Scientist: The target is an FP protein N-terminal domain-containing protein from Obtectomera: MALKDLRKVVTAVALELNVDQSDIQSIQRLPGTKTGTIQIGMKNTLARKQWIDASREKKITAGVLLPDIPREVAENRIYVREALTKYTKTLLYNAKAQLNKLFGYIWCRDGKVCVRRESNSKIYYIRSLNDIDQLLKTT

The starting design is a 69-residue minibinder: FSDEDAKKSISIFTPDPEDAKEFAKKRGIKIKEIIEEDDDEYYSYGMFKIIDENGKAYYFFADTDKLIQ

Co-folded model of the target and the binder:
Amino acid sequence: MALKDLRKVVTAVALELNVDQSDIQSIQRLPGTKTGTIQIGMKNTLARKQWIDASREKKITAGVLLPDIPREVAENRIYVREALTKYTKTLLYNAKAQLNKLFGYIWCRDGKVCVRRESNSKIYYIRSLNDIDQLLKTT
Amino acid sequence: FSDEDAKKSISIFTPDPEDAKEFAKKRGIKIKEIIEEDDDEYYSYGMFKIIDENGKAYYFFADTDKLIQ
Repeated sequence: MALKDLRKVVTAVALELNVDQSDIQSIQRLPGTKTGTIQIGMKNTLARKQWIDASREKKITAGVLLPDIPREVAENRIYVREALTKYTKTLLYNAKAQLNKLFGYIWCRDGKVCVRRESNSKIYYIRSLNDIDQLLKTT
Repeated sequence: FSDEDAKKSISIFTPDPEDAKEFAKKRGIKIKEIIEEDDDEYYSYGMFKIIDENGKAYYFFADTDKLIQ
């Protein structure tokens, strides 16, 4: 994403999703990411849910938000998701890297890393790297 | 940034499949297909699945081009 005005990008996303911007309390660009992830703090959990739910129903591409963007990146998806702590993101990536051949589903919900072997199987929660190690031992 | 802060926060990000292609080229992987793994039920936060010409799968995490662990 080439925009330097974070609020302009956020407003464009809100318009595409048809969601209310009045509950936004903070907007910042996260350091250390190549793509410049934008983190938005909301007044409450319900305001956040509104944006997440809308993003499930309408997929956004970079070309839709940024008409002047190069064609080679215009089809890139723009995701609106739950914000994760650095620790939770590290757990998710490690779970994906180590458990992907044993567990068909590895995801994050409400700030927790979740895995299950197959559809409708027991859900396991990964709270630490040790939990990954323990699951590997029970093969 | 706490777990409580995260429950009131969203992230907006745009994974770039060209980063997955560059990753594969650096490792000598002959790409057959690149698939973005995120979907509406199972949030995977920018992971790409790279399938080589022999059908072998590799996973690339677009927003962590640097070491995370």

How does it sit?

Colleague: The structures and binding effects here are all computed, not measured. The binder's first strand, Ser9 to Phe13, pairs through its backbone with two target stretches, around Ile40 and Arg81. Binder Met47, Tyr59 and Phe61 rest on the target helix running through Tyr93 and Lys96.

Scientist: Does Lys7→Pro with Ser11→Tyr make the binder stick better?

Colleague: Yes, predicted binding improves, and this candidate becomes the template for further mutations. Proline keeps the loop's backbone hydrogen bond to target Arg48. Ser11 offered only strand pairing, whereas tyrosine also packs against target Leu30, Thr37, Gln39, Ala83 and Lys89 and hydrogen-bonds to Leu84's backbone. Covering that surface probably helps, though proline may contribute.

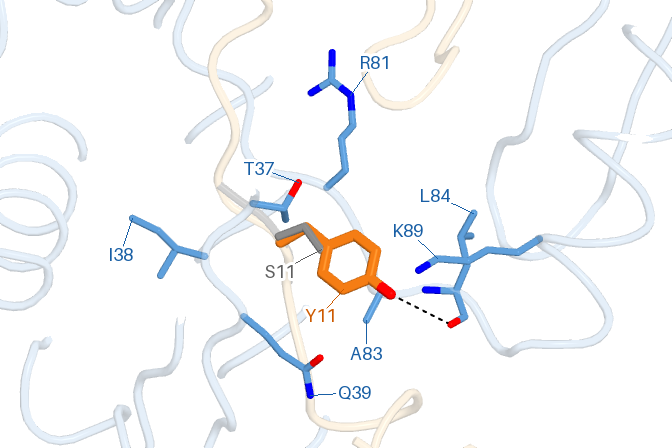
Ser11→Tyr near target Thr37, Gln39 and Ala83, with the old side chain gray, the new one orange and target residues blue. Only one of the repeated predictions is pictured each time, with dashes for its possible hydrogen bonds; the text counts only contacts that most of the models share.

Scientist: Is binding lower or higher after Tyr43→Gln and Ser44→Asp?

Colleague: Lower, by prediction. In this loop, Gln43 still reaches target Arg56 and Arg81 but loses tyrosine's contacts with Cys108 and Arg109. Asp44 exchanges serine's hydrogen bond to target Lys96 for a backbone bond to Arg81. The new contacts apparently don't compensate, and the template stays.

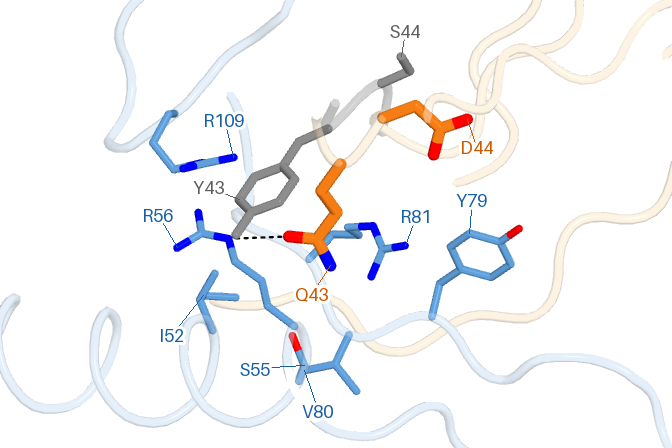
Tyr43→Gln and Ser44→Asp with target Arg56, Arg81 and Arg109.

Scientist: Suppose Lys8→Met, Glu36→Val and Phe61→Lys were introduced. What would happen?

Colleague: Binding is expected to weaken greatly. Met8 adds contact with target Thr45, and position 36 only grazes Tyr79 either way. On the fourth strand, Lys61 keeps target Tyr93 but loses Lys96. Putting a positive charge by that lysine-rich helix is one plausible cost.

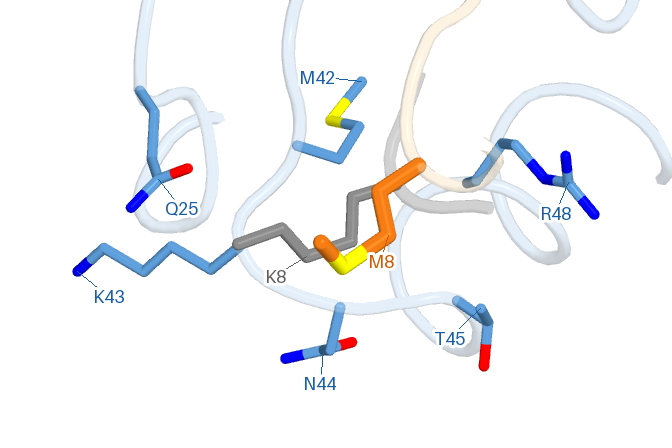
Lys8→Met beside target Met42, Asn44 and Thr45.

Scientist: Do Asp19→Leu, Tyr42→Gly and Tyr59→Phe improve binding?

Colleague: Yes, in the predictions, and all three enter the template. Leu19, in the first helix, replaces a hydrogen bond to target Thr35 with packing on Lys34 and Thr35. Phe59 moves from target Asn100 to Tyr93, a natural partner for a nonpolar ring. Gly42 gives up target Tyr105, Trp107 and Arg116, so those contacts seem dispensable. No single mutation can take the credit.

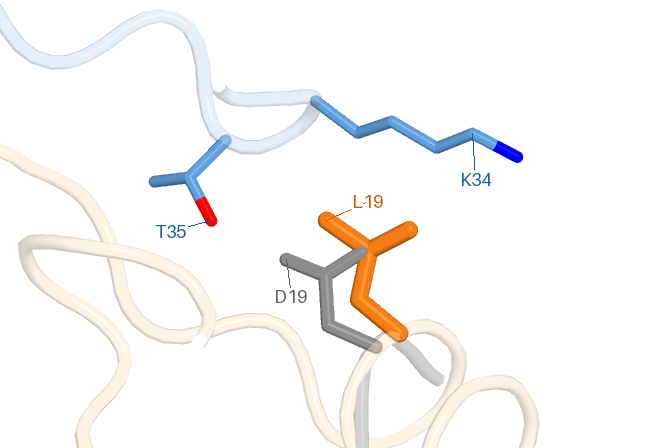
Asp19→Leu by target Lys34 and Thr35, with the old binder laid onto the new pose.

Scientist: With Tyr11→Ser and Glu37→Leu, does binding rise or fall?

Colleague: Predicted binding falls sharply. Ser11 hydrogen-bonds to target Gln39 but leaves Leu30, Thr37 and Ala83 without the ring's packing. Leu37 cannot form glutamate's salt bridge to target Lys96. Either loss could matter.

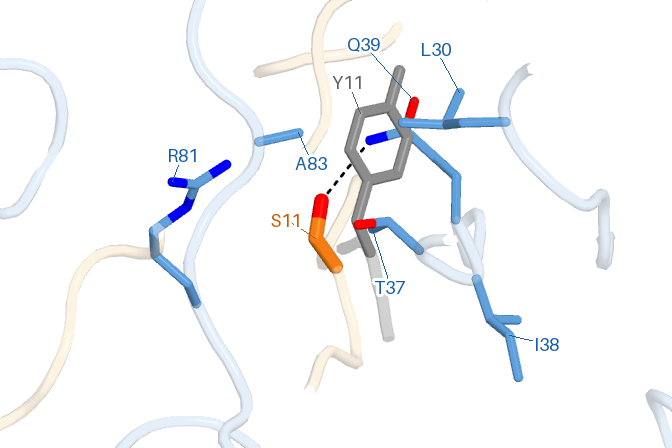
Tyr11→Ser among target Leu30, Thr37, Gln39 and Ala83.

Scientist: What would Ser9→Pro, Ile10→Ala and Phe13→Arg do?

Colleague: They would probably weaken binding severely, and the modelled pose shifts. All lie in the first strand. Proline lacks a backbone NH, and the pairing with target Ala83 disappears. Ala10 is too short to reach target Trp51 and Ile52 as isoleucine does, while Arg13 loses the ring's packing on Tyr79 and Arg81.

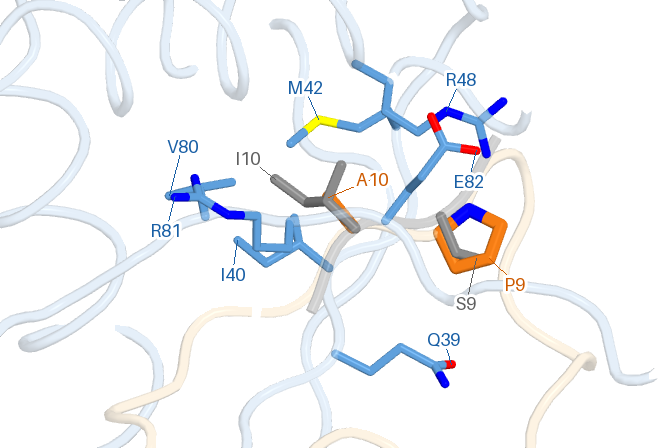
Ile10→Ala and Ser9→Pro near target Ile40, Met42 and Arg48.

Scientist: Does the binder hold better with Phe13→Tyr, Glu22→Gln and Gly42→Ser?

Colleague: No, computed binding is much worse. Tyr13 keeps phenylalanine's contacts, and Ser42 merely brushes target Ile106 and Trp107. Neutral Gln22 loses the first helix's salt bridge to target Lys34, and binder Leu19 loses its packing there too. That loosening may explain the drop.

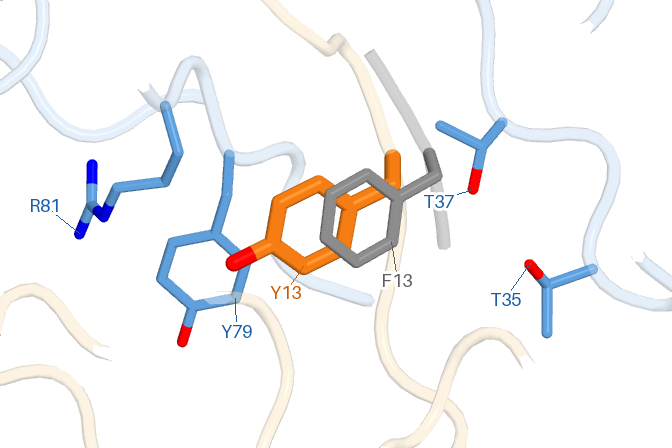
Phe13→Tyr against target Thr37, Tyr79 and Arg81.

Scientist: Is binding higher or lower after Phe1→His and Tyr11→Gln?

Colleague: It is predicted to be lower. At the chain's tip, His1 lets go of target Gln39. Gln11 retains most of tyrosine's packing and adds hydrogen bonds to target Gln39 and Arg81, but misses Leu30. Extra hydrogen bonds need not pay, since these polar groups can bond to water anyway.

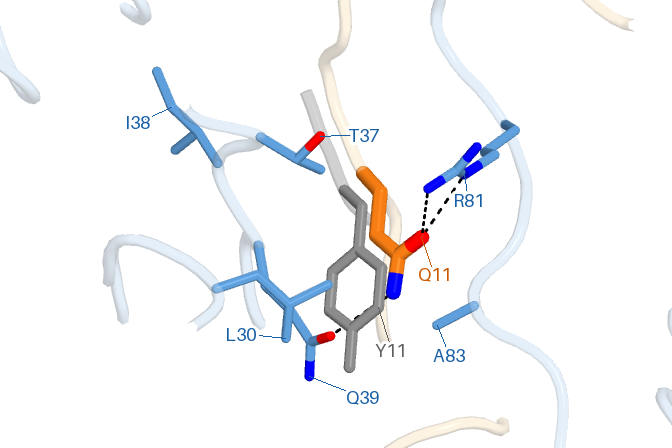
Tyr11→Gln with target Leu30, Gln39 and Arg81.

Scientist: Suppose the binder carried Asp3→Val, Ser44→Gln and Thr64→Trp?

Colleague: Expect much weaker binding. Each loop position gives something up: Val3 leaves target Thr85, Gln44 loses the backbone bond to Arg81, and Trp64 leans on Lys89 where threonine hydrogen-bonds to it. Larger side chains may fit the last two spots poorly.

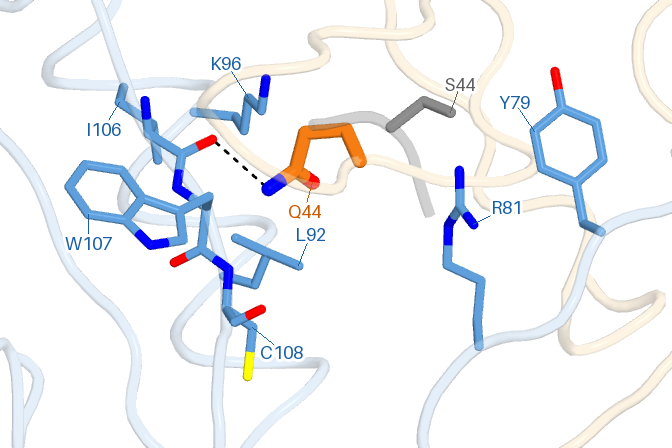
Ser44→Gln near target Arg81, Trp107 and Cys108.

Scientist: Do Phe1→His and Phe61→Ile strengthen binding?

Colleague: No, the prediction is far worse. His1 again loses target Gln39. Phe61 spans target Lys89 and Tyr93, while isoleucine reaches only Tyr93. Together with the lysine candidate, this suggests a broad ring suits that helix, although neither mutation appears alone.

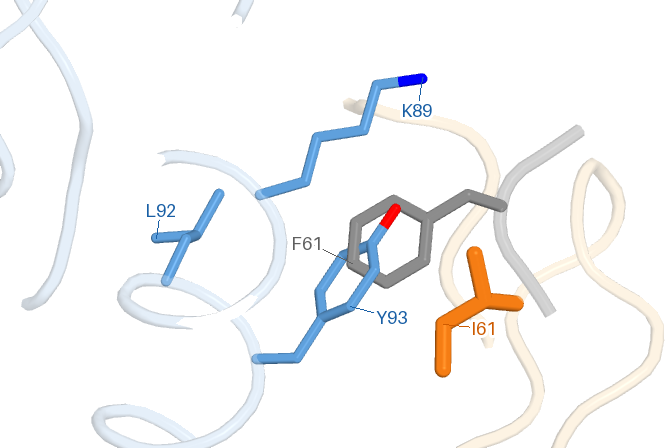
Phe61→Ile facing target Lys89, Leu92 and Tyr93.

Scientist: Which way does binding go with Tyr11→Asn, Leu19→Tyr and Glu36→Tyr?

Colleague: Steeply down, as modelled. Asn11 hydrogen-bonds to target Gln39 but cannot reach Leu30. Tyr19 keeps target Lys34 and loses Thr35. Tyr36, on the second strand, now packs against target Tyr79, which is not enough to rescue the combination.

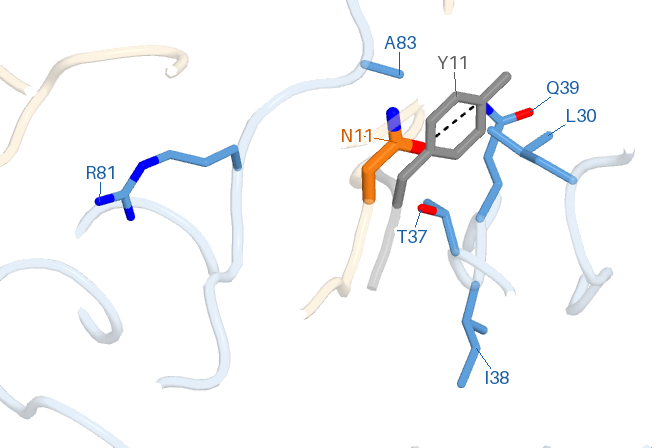
Tyr11→Asn among target Leu30, Thr37 and Gln39.

Scientist: What if Pro7→Asp, Tyr11→Phe and Thr64→Tyr were introduced?

Colleague: Binding is predicted to weaken greatly. Asp7 keeps the backbone bond to target Arg48, and Phe11 keeps tyrosine's packing while adding Leu84. Tyr64 replaces the hydrogen bond to target Lys89 with packing. These contacts don't readily explain so large a drop, but a ring at 11 is clearly no guarantee.

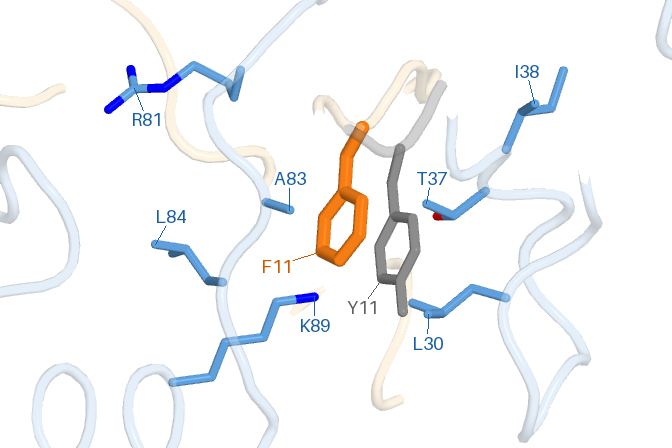
Tyr11→Phe with target Leu30, Ala83 and Leu84.

Scientist: Does Phe13→Gly with Asp63→Ser help?

Colleague: No, modelled binding worsens and the pose moves. Gly13 still pairs with target Tyr79's backbone but has no side chain to cover Thr37, Tyr79 and Arg81. Ser63, in a loop, hydrogen-bonds to target Thr37 and Tyr79 but forfeits the salt bridge to Lys89.

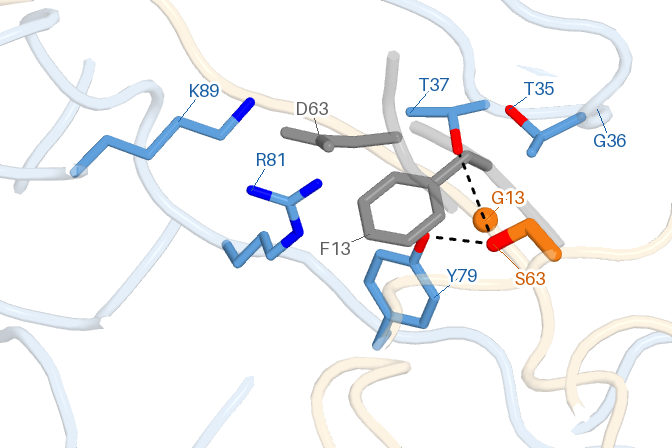
Phe13→Gly and Asp63→Ser near target Thr37, Tyr79, Arg81 and Lys89.

Scientist: Is binding stronger or weaker after Ile12→Asn, Thr64→Tyr and Asp65→Trp?

Colleague: Weaker in the prediction, with a shifted pose. Asn12 keeps its strand pairing but loses target Val13, Ile40 and Val80, a greasy patch ill suited to an amide. Tyr64 loses target Lys89. On the last strand, Trp65 gives up aspartate's contacts with target Thr33 and Lys34 and packs on Val9 and Ile78.

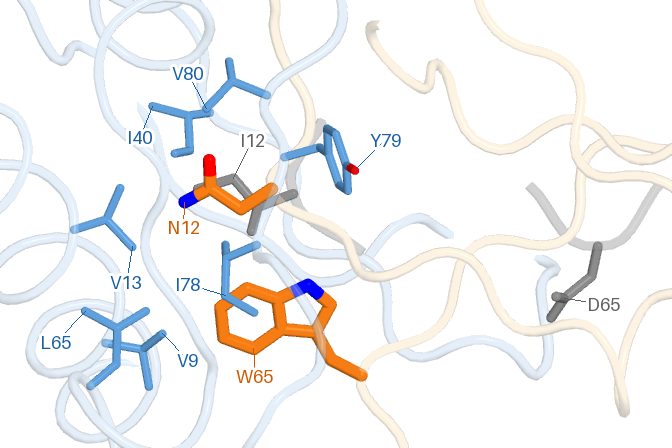
Ile12→Asn and Asp65→Trp with target Val9, Val13, Ile40 and Ile78.

Scientist: How would Thr14→Met and Tyr43→Gly affect binding?

Colleague: They would probably weaken it. Just past the first strand, Met14 adds packing on target Met1 and Ile78 but loses the hydrogen bond to Arg77's backbone. Tyr43 has no stable contact in this template, and glycine makes only glancing ones. Binder Phe59, Phe61 and Thr64 also lose contacts, so the cost may be indirect.

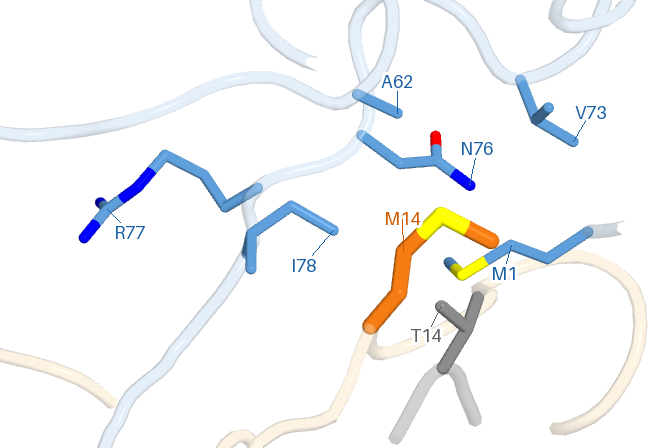
Thr14→Met beside target Met1, Asn76, Arg77 and Ile78.

Scientist: Do Asp65→Gln and Ile68→Val make it stick better?

Colleague: Yes, predicted binding improves, and both join the template. Gln65 keeps hydrogen bonds to target Thr35 and Lys34's backbone, drops one to Thr35's backbone, and adds packing on Lys34. Val68 touches target Tyr93 just as isoleucine does. Glutamine's longer polar arm may suit this loop, though the two effects can't be separated.

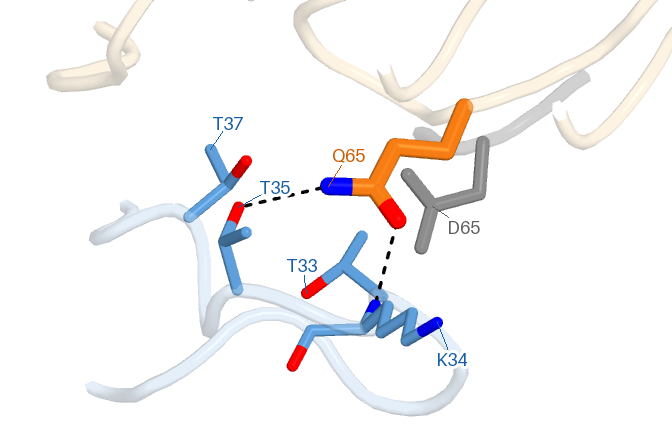
Asp65→Gln against target Thr33, Lys34 and Thr35.

Scientist: Is binding lower or higher after Glu37→Arg and Asp63→Thr?

Colleague: Much lower, by prediction. Arg37 loses the salt bridge to target Lys96 and finds no lasting partner. Thr63 bonds to target Gly36's backbone instead of holding Thr37 and Lys89. Removing two acids that face lysines is the likely cost.

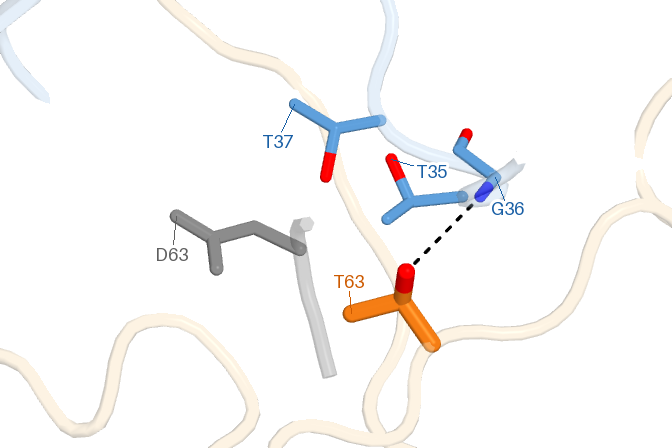
Asp63→Thr near target Thr35, Gly36 and Thr37, with the old binder laid onto the new pose.

Scientist: Which design comes out best overall?

Colleague: The template carrying Lys7→Pro, Ser11→Tyr, Asp19→Leu, Tyr42→Gly, Tyr59→Phe, Asp65→Gln and Ile68→Val. It is predicted to bind far better than the start, with a confidently modelled interface: FSDEDAPKSIYIFTPDPELAKEFAKKRGIKIKEIIEEDDDEGYSYGMFKIIDENGKAYFFFADTQKLVQ

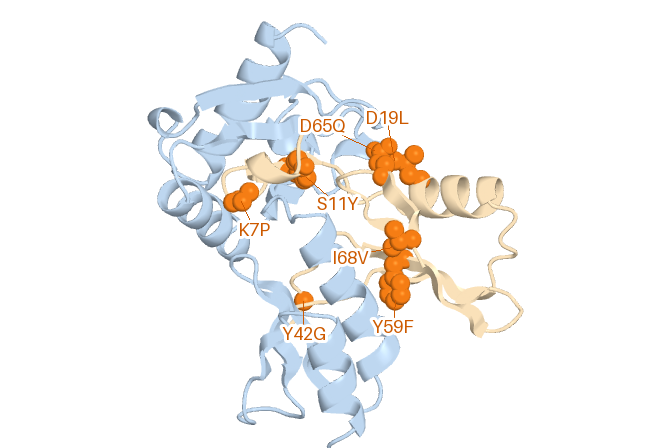
The final complex, with the target pale blue, the binder pale orange and side chains that differ from the start as orange spheres.

Scientist: So what does this target want from a binder?

Colleague: Since the mutations come in groups, preferences at single positions are inferences. The predictions favor a well-paired first strand, with hydrophobic Ile10 against target Met42, Trp51 and Ile52, and Ile12 against Val13 and Ile40. They favor tyrosine at binder position 11 and phenylalanine at 13 covering the neighboring surface, with Phe59 and Phe61 on target Tyr93.

Around that core, they favor acids facing the target's lysines: binder Glu22 with Lys34, Glu37 with Lys96, and Asp63 with Lys89. Binder Leu19 and Gln65 suit the target loop around Thr35, and small polar residues suit binder positions 44 and 64. The predictions argue against proline within the first strand, shrinking its packing side chains, removing those acids, and putting bulky rings at 64.